# Exploring substitutions in a minibinder against sporulation initiation phosphotransferase F

The target is sporulation initiation phosphotransferase F from Planctomycetia.

Target sequence: MTLTPQTPPRALIAEDDPALADVLKLAFTRKGFQTKVFRNGRDALAAAAAESWDVVCSDYQMPHVNGEQLLTGVRASETSRHAVCILCSAKSYELNCERMARELNLHAIFYKPFSLAEITESAQQGLASRAPVA

Starting binder: MSERLKELVELMQERFGEKQFYENSIIYIRYGPGNGEFGDFLDLPEEELSERAQAFLESLSDEDLDIYIEFYEERQKAAAQ

Predicted structure:
């Protein structure tokens, strides 16, 4: 076997704003992620439990199931508990976001407005650190 | 300043006009998730909104600009149909 294509990493994006969700999907897809967007935390949490995800990128404020509840569920799931978790938030929630990062082992926090190139690069760096396979 | 930033600004201004440009340059901040999300821009004077939107746009890398240009081009095509 000379070269075998790697299975593309799978990214779950939880973002209830349609425009931001679409541009995040475009950004992750351009980096080679197999990307799925969920416009609310409830559907995102169900997906995290049903399938294995390599990256979970969640907004902080979402109706019903918010980012803290979603990422807590991701860490409790058998399928996705090792995902690289990235939190997006308004700066006003910084203290809560920093607490969440410690408690849930978040890879990174991005405060709005943020660079799409930087968040997707951070996800790739997190994957490279996470999965040392011999 | 950059040619790619000029292209993005033209796409946004053509589709949304100058006032809508401010609102749409910060739309993902303003319409981000949840109650109590403050787009820090919502209560600012219009000239201050322009300065912050311009600073954000000028901070974008070439990769960021390529992503936004593709995004707005696809939306422009969809609106024309």
């Amino acid at each position: 076997m000379t070269l075998t294509p790697q299975t593309p990493p799978r990214a779950l994006i939880a973002e209830d704003d349609p425009a931001l969700a679409d541009v995040l999907k475009l950004a992750f897809t351009r980096k080679g992620f197999q990307t799925k967007v969920f416009r609310n935390g409830r559907d995102a949490l169900a997906a995290a439990a049903a399938e294995s995800w390599d990256v979970v990128c969640s907004d902080y404020q979402m109706p019903h199931v918010n980012g803290e509840q979603l990422l807590t569920g991701v860490r409790a799931s058998e399928t996705s508990r090792h995902a690289v978790c990235i939190l997006c938030s308004a700066k006003s929630y910084e203290l809560n976001c920093e607490r969440m990062a410690r408690e849930l082992n978040l890879h990174a926090i991005f405060y709005k407005p943020f660079s799409l190139a930087e968040i997707t690069e951070s996800a790739q760096q997190g994957l490279a650190s996470r999965a040392p396979v011999a | 300043m950059s040619e790619r930033l000029k292209e993005l600004v033209e796409l946004m201004q053509e589709r949304f006009g100058e006032k809508q440009f401010y609102e749409n340059s910060i739309i993902y901040i303003r319409y981000g998730p949840g109650n109590g999300e403050f787009g820090d821009f919502l209560d600012l004077p219009e000239e201050e909104l322009s300065e912050r939107a311009q600073a954000f746009l000028e901070s974008l890398s070439d990769e960021d600009l390529d992503i936004y240009i593709e995004f707005y081009e696809e939306r422009q095509k969809a609106a024309a149909q």

All structures and binding effects here are computed predictions, not measurements.

## Glycine 34 to arginine, aspartate 64 to isoleucine, isoleucine 67 to leucine

The binder's Gly34 sits in a loop without steady target contact. In helix 5, Asp64 hydrogen-bonds to target Ser115 and the backbone of Leu116 and Ala117, while Ile67 nestles against target Leu26, Ala27, Arg30 and Leu116.

In this model, the substitutions appear to leave the binder far worse at binding. No reliable pose emerges, and the blame cannot be apportioned, although isoleucine cannot supply aspartate's hydrogen bonds. The starting binder remains the working design.

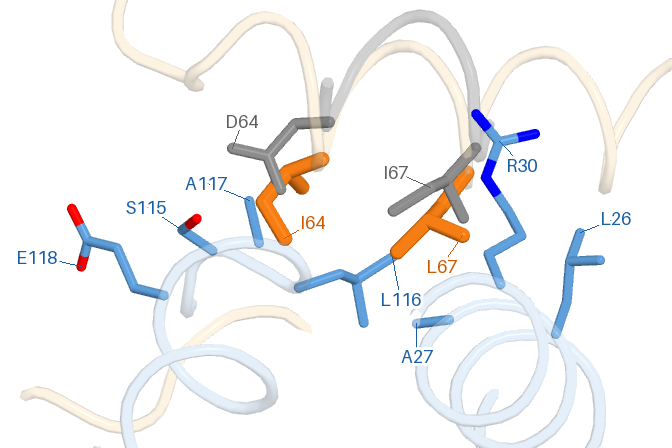
Leu67 and Ile64 overlaid on the earlier pose near target Leu26 and Ser115, with old side chains gray, new ones orange and target residues blue. Only one of the repeated predictions is pictured each time, with dashes for its possible hydrogen bonds; the discussion ignores those that don't recur across predictions.

## Isoleucine 29 to leucine

Ile29, in binder helix 2, rests against target Pro113. With leucine there, the binder is expected to grip about as tightly as the working design. The pose shifts and Leu29 has no steady target contact, suggesting the original contact is dispensable. Isoleucine stays.

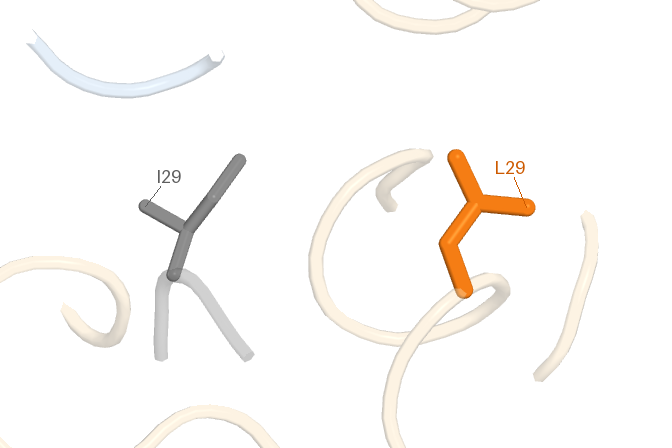
Isoleucine 29 to leucine, with the old binder laid onto the new pose.

## Glutamate 7 to lysine, arginine 30 to alanine, phenylalanine 56 to tyrosine

Of these binder residues, only Phe56 in helix 4 steadily touches the target, at Pro113. The predicted verdict is stabilizing for binding, and this mutant becomes the working design.

Tyr56 keeps that contact and adds a hydrogen bond to the target's Phe114 backbone, while Ala30 grazes target Lys112 and Pro113. The pose shifts, bringing binder Tyr28 and Pro33 to target Asp17, and binder Tyr31 to Pro113. The new hydroxyl plausibly helps, but its effect is not isolated.

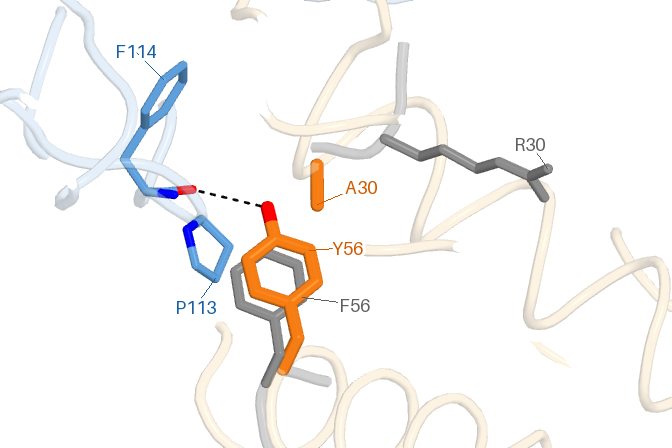
The substitutions to Tyr56 and Ala30 beside target Pro113 and Phe114.

## Tyrosine 31 to valine, aspartate 64 to tryptophan, aspartate 66 to tyrosine

The binder's loop residue Tyr31 lies against target Lys112 and Pro113, Asp64 bonds around target Ser115, and Asp66 brushes target Arg30. As far as predicted binding goes, the combination is severely detrimental and is dropped. No dependable complex forms, perhaps because bulky tryptophan displaces a compact hydrogen-bond acceptor.

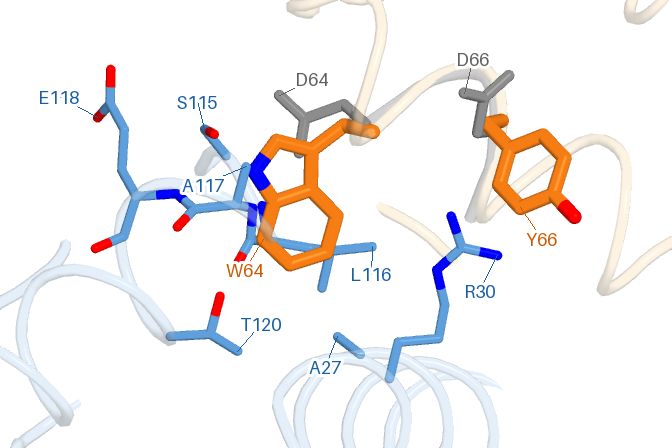
New Trp64 and Tyr66 overlaid on the earlier pose near target Arg30 and Ser115.

## Isoleucine 67 to phenylalanine

Binder Ile67 sits among target Leu26, Ala27, Arg30 and Leu116. Our model suggests that phenylalanine greatly hinders recognition of the target. The mutant cannot be placed with confidence, probably because the ring is too large for this site. Isoleucine stays.

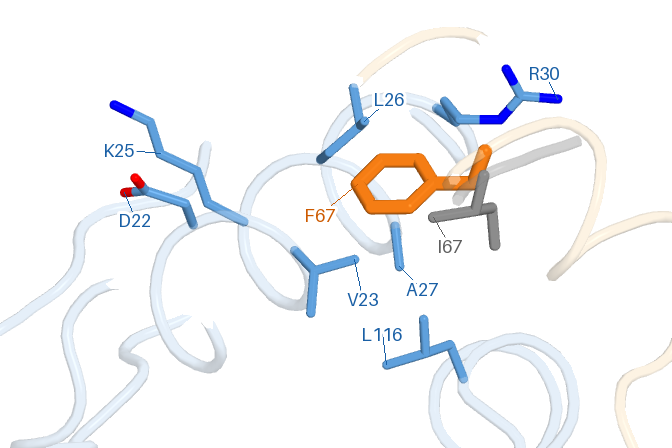
New Phe67 overlaid on the earlier pose near target Leu26, Ala27 and Leu116.

## Tyrosine 31 to glutamine

Binder Tyr31 leans on target Lys112 and Pro113. In this model, glutamine appears to leave binding no better or worse, and it is not adopted. Gln31 only skims those residues, and binder Tyr28 loses its hydrogen bond to target Asp17. A possible repulsion between binder Glu63 and target Glu121 also disappears, which may compensate.

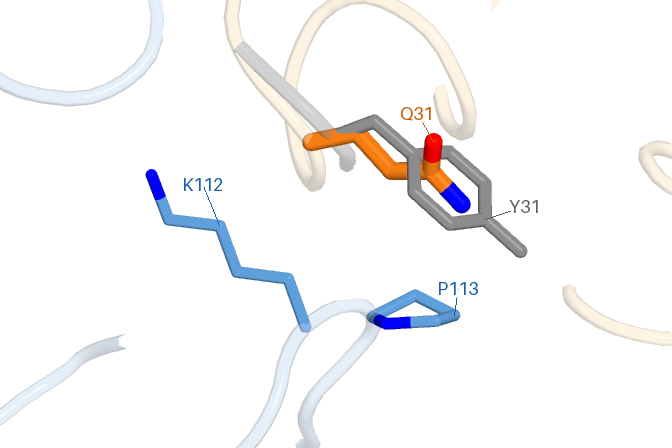
Tyrosine 31 to glutamine beside target Lys112 and Pro113.

## Isoleucine 29 to valine, alanine 30 to glutamate, aspartate 64 to glutamate

The binder's Ile29 now contacts target Ala19 and Leu20, Ala30 grazes target Lys112 and Pro113, and Asp64 bonds around target Ser115. Once these substitutions are made, the binder is predicted to grip far more loosely than the working design, which stands. There is no trustworthy pose. Glutamate preserves the charge at 64 but may reach too far, and the other changes could contribute.

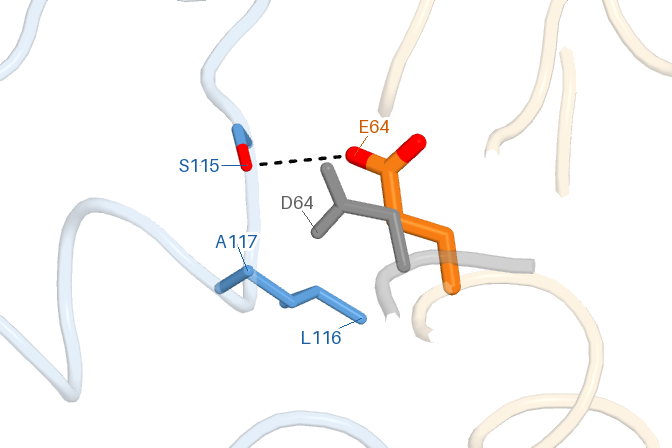
Aspartate 64 to glutamate beside target Ser115, Leu116 and Ala117.

## Isoleucine 29 to valine, tyrosine 56 to glutamine, isoleucine 67 to valine

These binder residues respectively touch the target's Ala19 and Leu20, its Pro113 and Phe114, and its patch around Ala27. The computed verdict is destabilizing for binding, so none is carried forward.

Val29 loses target Leu20, Gln56 only brushes target Pro113, and Val67 loses target Arg30. Binder Tyr28 and Arg75 also release target Asp17 and Asp22. The smaller side chains probably leave the interface underfilled.

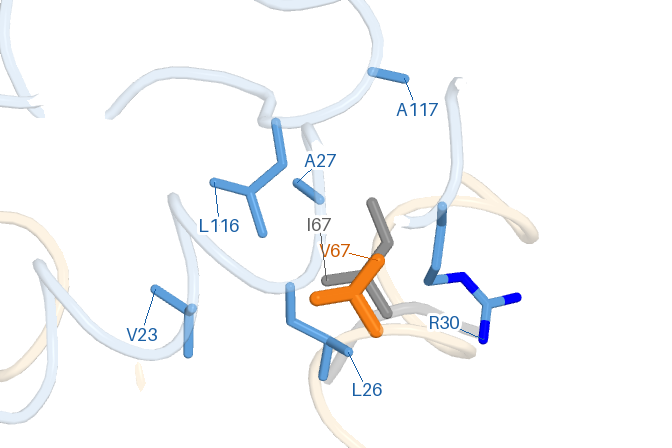
Isoleucine 67 to valine among target Leu26, Ala27, Arg30 and Leu116.

## Aspartate 64 to serine

Binder Asp64 hydrogen-bonds to target Ser115 and the backbone just beyond it. For predicted binding, serine alone is severely detrimental, leaving no reliable pose. Target Leu116 and Ala117 begin a helix, where exposed backbone NH groups welcome a negative charge. Short, neutral serine probably cannot cap that helix as aspartate does, and Asp64 stays.

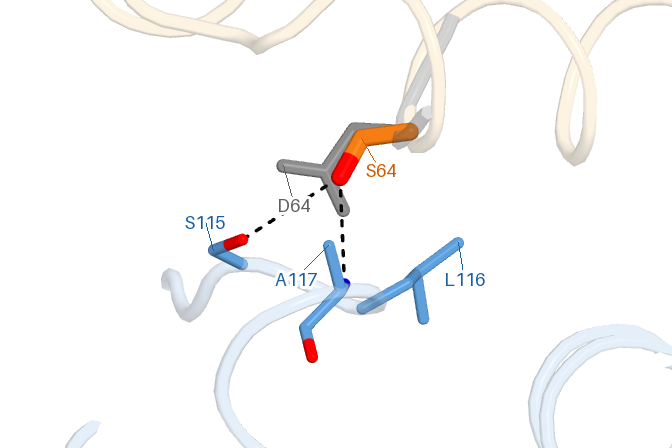
Aspartate 64 to serine beside target Ser115, Leu116 and Ala117.

## Isoleucine 27 to leucine

Ile27, in binder helix 2, has no steady target contact. Our model suggests that leucine enhances recognition of the target, and it joins the working design. Leu27 makes no steady contact either, so the contacts do not explain the gain.

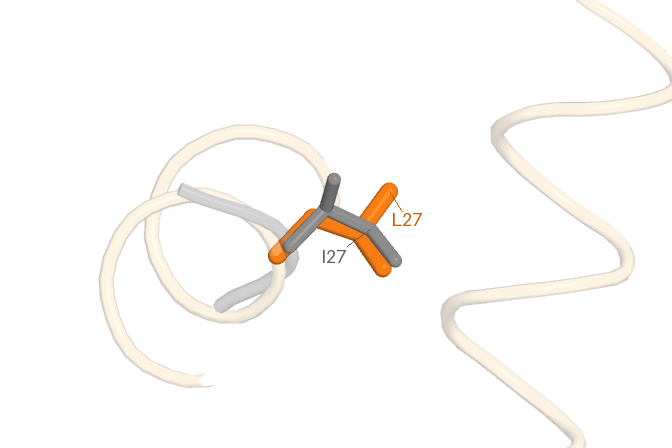
Isoleucine 27 to leucine, with no target residue close enough to draw.

## Isoleucine 29 to leucine, alongside Leu27

Binder Ile29 now rests on target Ala19 and Val23. In this model, leucine again appears to leave binding about the same. Leu29 keeps only the Ala19 contact, suggesting some tolerance in the packing here. Isoleucine stays.

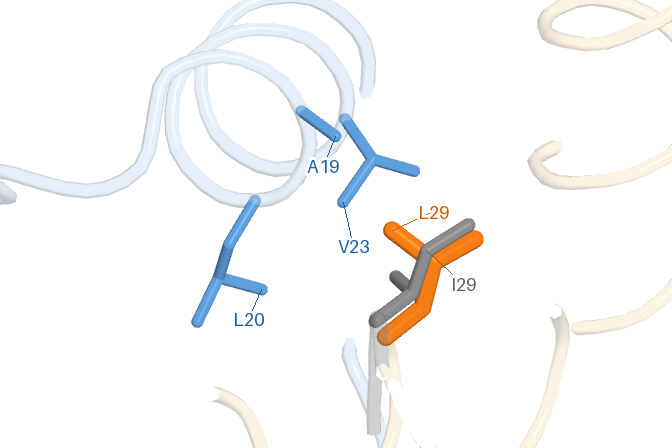
Isoleucine 29 to leucine near target Ala19, Leu20 and Val23.

## Isoleucine 26 to phenylalanine, glycine 36 to lysine, aspartate 43 to alanine

None of these residues, in binder helices 2 and 3, steadily touches the target. Once they are replaced, the binder is expected to grip more loosely than the working design, which is retained.

Lys36 grazes target Ser92 and binder Asn35 gains target Ala90, but binder Tyr31 loses target Lys112. These small changes offer no clear explanation.

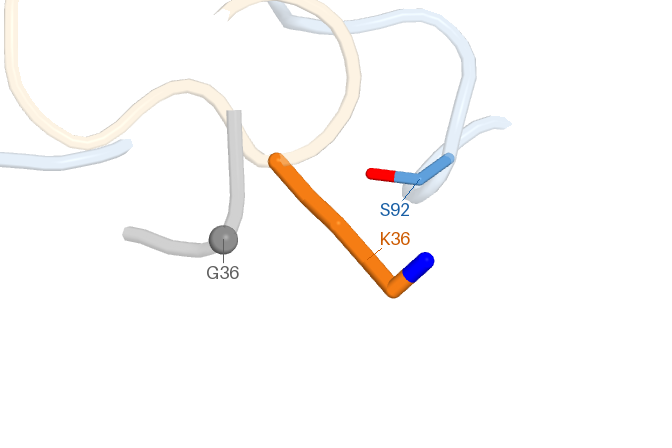
Glycine 36 to lysine near target Ser92, with the old binder laid onto the new pose.

## Glutamate 37 to serine, aspartate 64 to histidine, arginine 75 to leucine

The binder's Glu37 in helix 3 touches target Ala90, Asp64 bonds around target Ser115, and Arg75 forms a salt bridge with target Asp22. The predicted verdict is strongly destabilizing for binding, and the mutant is discarded. No convincing pose remains. Losing Asp64 could suffice, though the salt bridge may matter too.

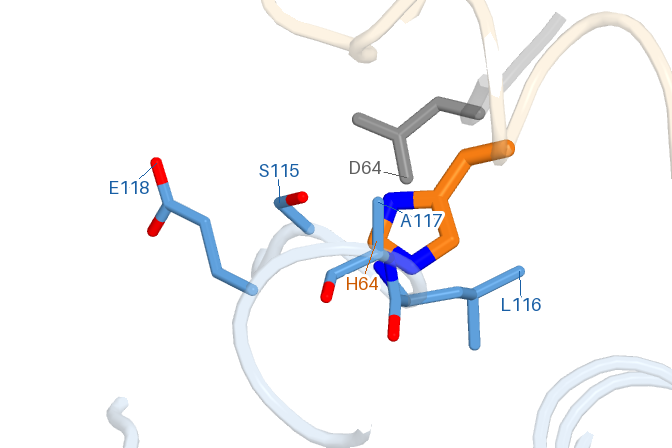
New His64 overlaid on the earlier pose near target Ser115, Leu116 and Ala117.

## Isoleucine 67 to tryptophan, glutamate 70 to leucine, glutamate 74 to alanine

Along binder helix 5, Ile67 fills the site around target Ala27, Glu70 touches target Leu26 and pairs with target Arg30, and Glu74 has no steady partner. As far as modeled binding goes, this combination is highly detrimental and is dropped. No reliable complex emerges, and tryptophan may crowd the site much as phenylalanine seems to.

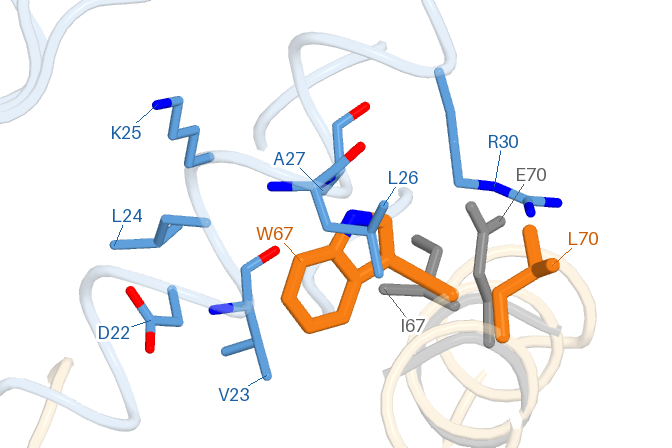
New Trp67 and Leu70 overlaid on the earlier pose near target Leu26 and Arg30.

## Aspartate 64 to serine, alongside Leu27

Binder Asp64 still bonds to target Ser115, Leu116 and Ala117. Our model suggests that serine again greatly hinders recognition. The pose becomes unreliable, reinforcing the inference that this site needs aspartate, which stays.

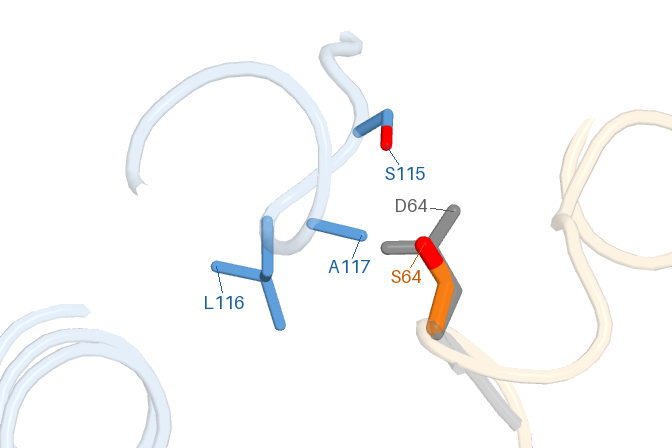
New Ser64 overlaid on the earlier pose near target Ser115, Leu116 and Ala117.

## Phenylalanine 41 to leucine

Phe41, in binder helix 3, lacks steady target contact. In this model, leucine appears to leave binding no better or worse, and the working design stands. Leu41 likewise makes no steady contact, which may explain the tolerance, although binder Ile29 slips off target Ala19.

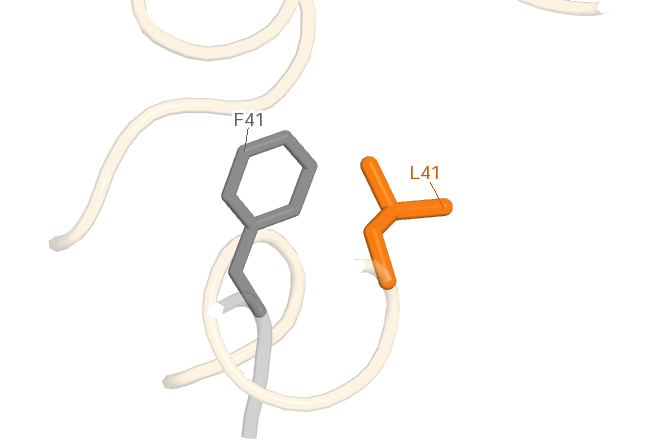
Phenylalanine 41 to leucine, with no target residue close enough to draw.

## Alanine 30 to histidine, asparagine 35 to threonine, phenylalanine 41 to leucine

The binder's Ala30 skims target Lys112, Pro113 and Phe114, its loop residue Asn35 brushes target Gln61 and Tyr93, and Phe41 has no steady partner. With these substitutions, the binder is predicted to grip more tightly than the working design, and all three are kept.

His30 settles against the residues alanine only skims, while Thr35 grazes target Gln61. Binder Leu27 and Tyr56 gain packing against target Pro113 and Phe114 respectively, and binder Tyr31 hydrogen-bonds to the target's Lys112 backbone, though binder Pro33 leaves target Asp17. Since Leu41 alone appears neutral, fuller packing around His30 is a plausible cause, but Thr35 may share the credit.

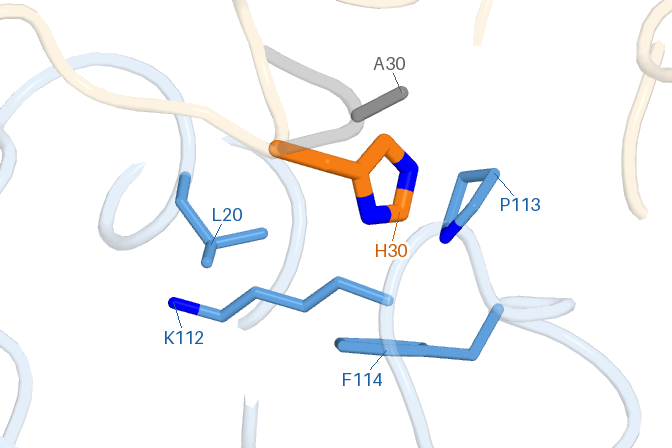
Alanine 30 to histidine beside target Lys112, Pro113 and Phe114.

## Isoleucine 29 to histidine, aspartate 64 to glutamate, isoleucine 67 to leucine

Binder Ile29 touches target Ala19, Leu20 and Val23, while Asp64 and Ile67 hold their sites on either side of target Leu116. For predicted binding, the combination is severely detrimental and is not kept. It yields no dependable pose, like every mutant lacking Asp64, although the individual effects cannot be separated.

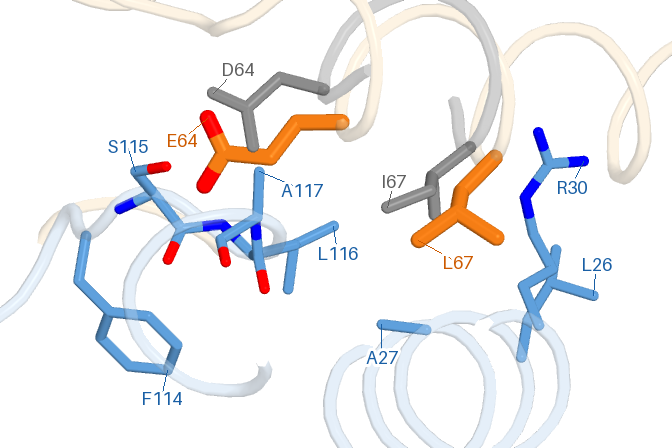
New Leu67 and Glu64 overlaid on the earlier pose near target Leu26, Ser115 and Leu116.

## The final design and what the target wants

The best design carries Lys7, Leu27, His30, Thr35, Leu41 and Tyr56. It is predicted to bind far better than the starting binder, with a confidently modeled interface.

Final binder: MSERLKKLVELMQERFGEKQFYENSILYIHYGPGTGEFGDLLDLPEEELSERAQAYLESLSDEDLDIYIEFYEERQKAAAQ

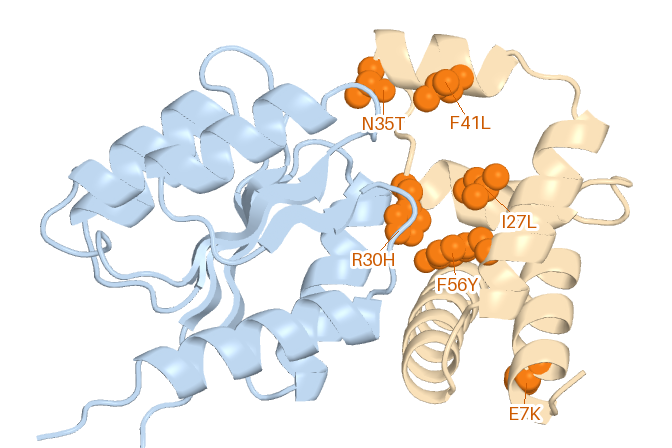
The final complex, with the target pale blue, the binder pale orange and changed side chains as orange spheres.

The predictions favor two anchors on binder helix 5: aspartate at 64, accepting hydrogen bonds where the target's Leu116 helix begins, and isoleucine at 67, fitting snugly beside target Ala27. Around them, binder Tyr68 and Phe71 cover target Val23, while binder Glu63, Glu70 and Arg75 pair with target Lys31, Arg30 and Asp22. These supporting contacts are not tested individually.

Against the target's Lys112 to Phe114 loop, the favored design places rings that pack or hydrogen-bond to backbone, notably His30 and Tyr56, though each arrives with other changes. Binder position 29 tolerates leucine, position 31 tolerates glutamine where tested, and leucine is preferred at 27 for unclear reasons.

The predictions argue against replacing Asp64, putting an aromatic ring at 67, or shrinking several interface side chains at once.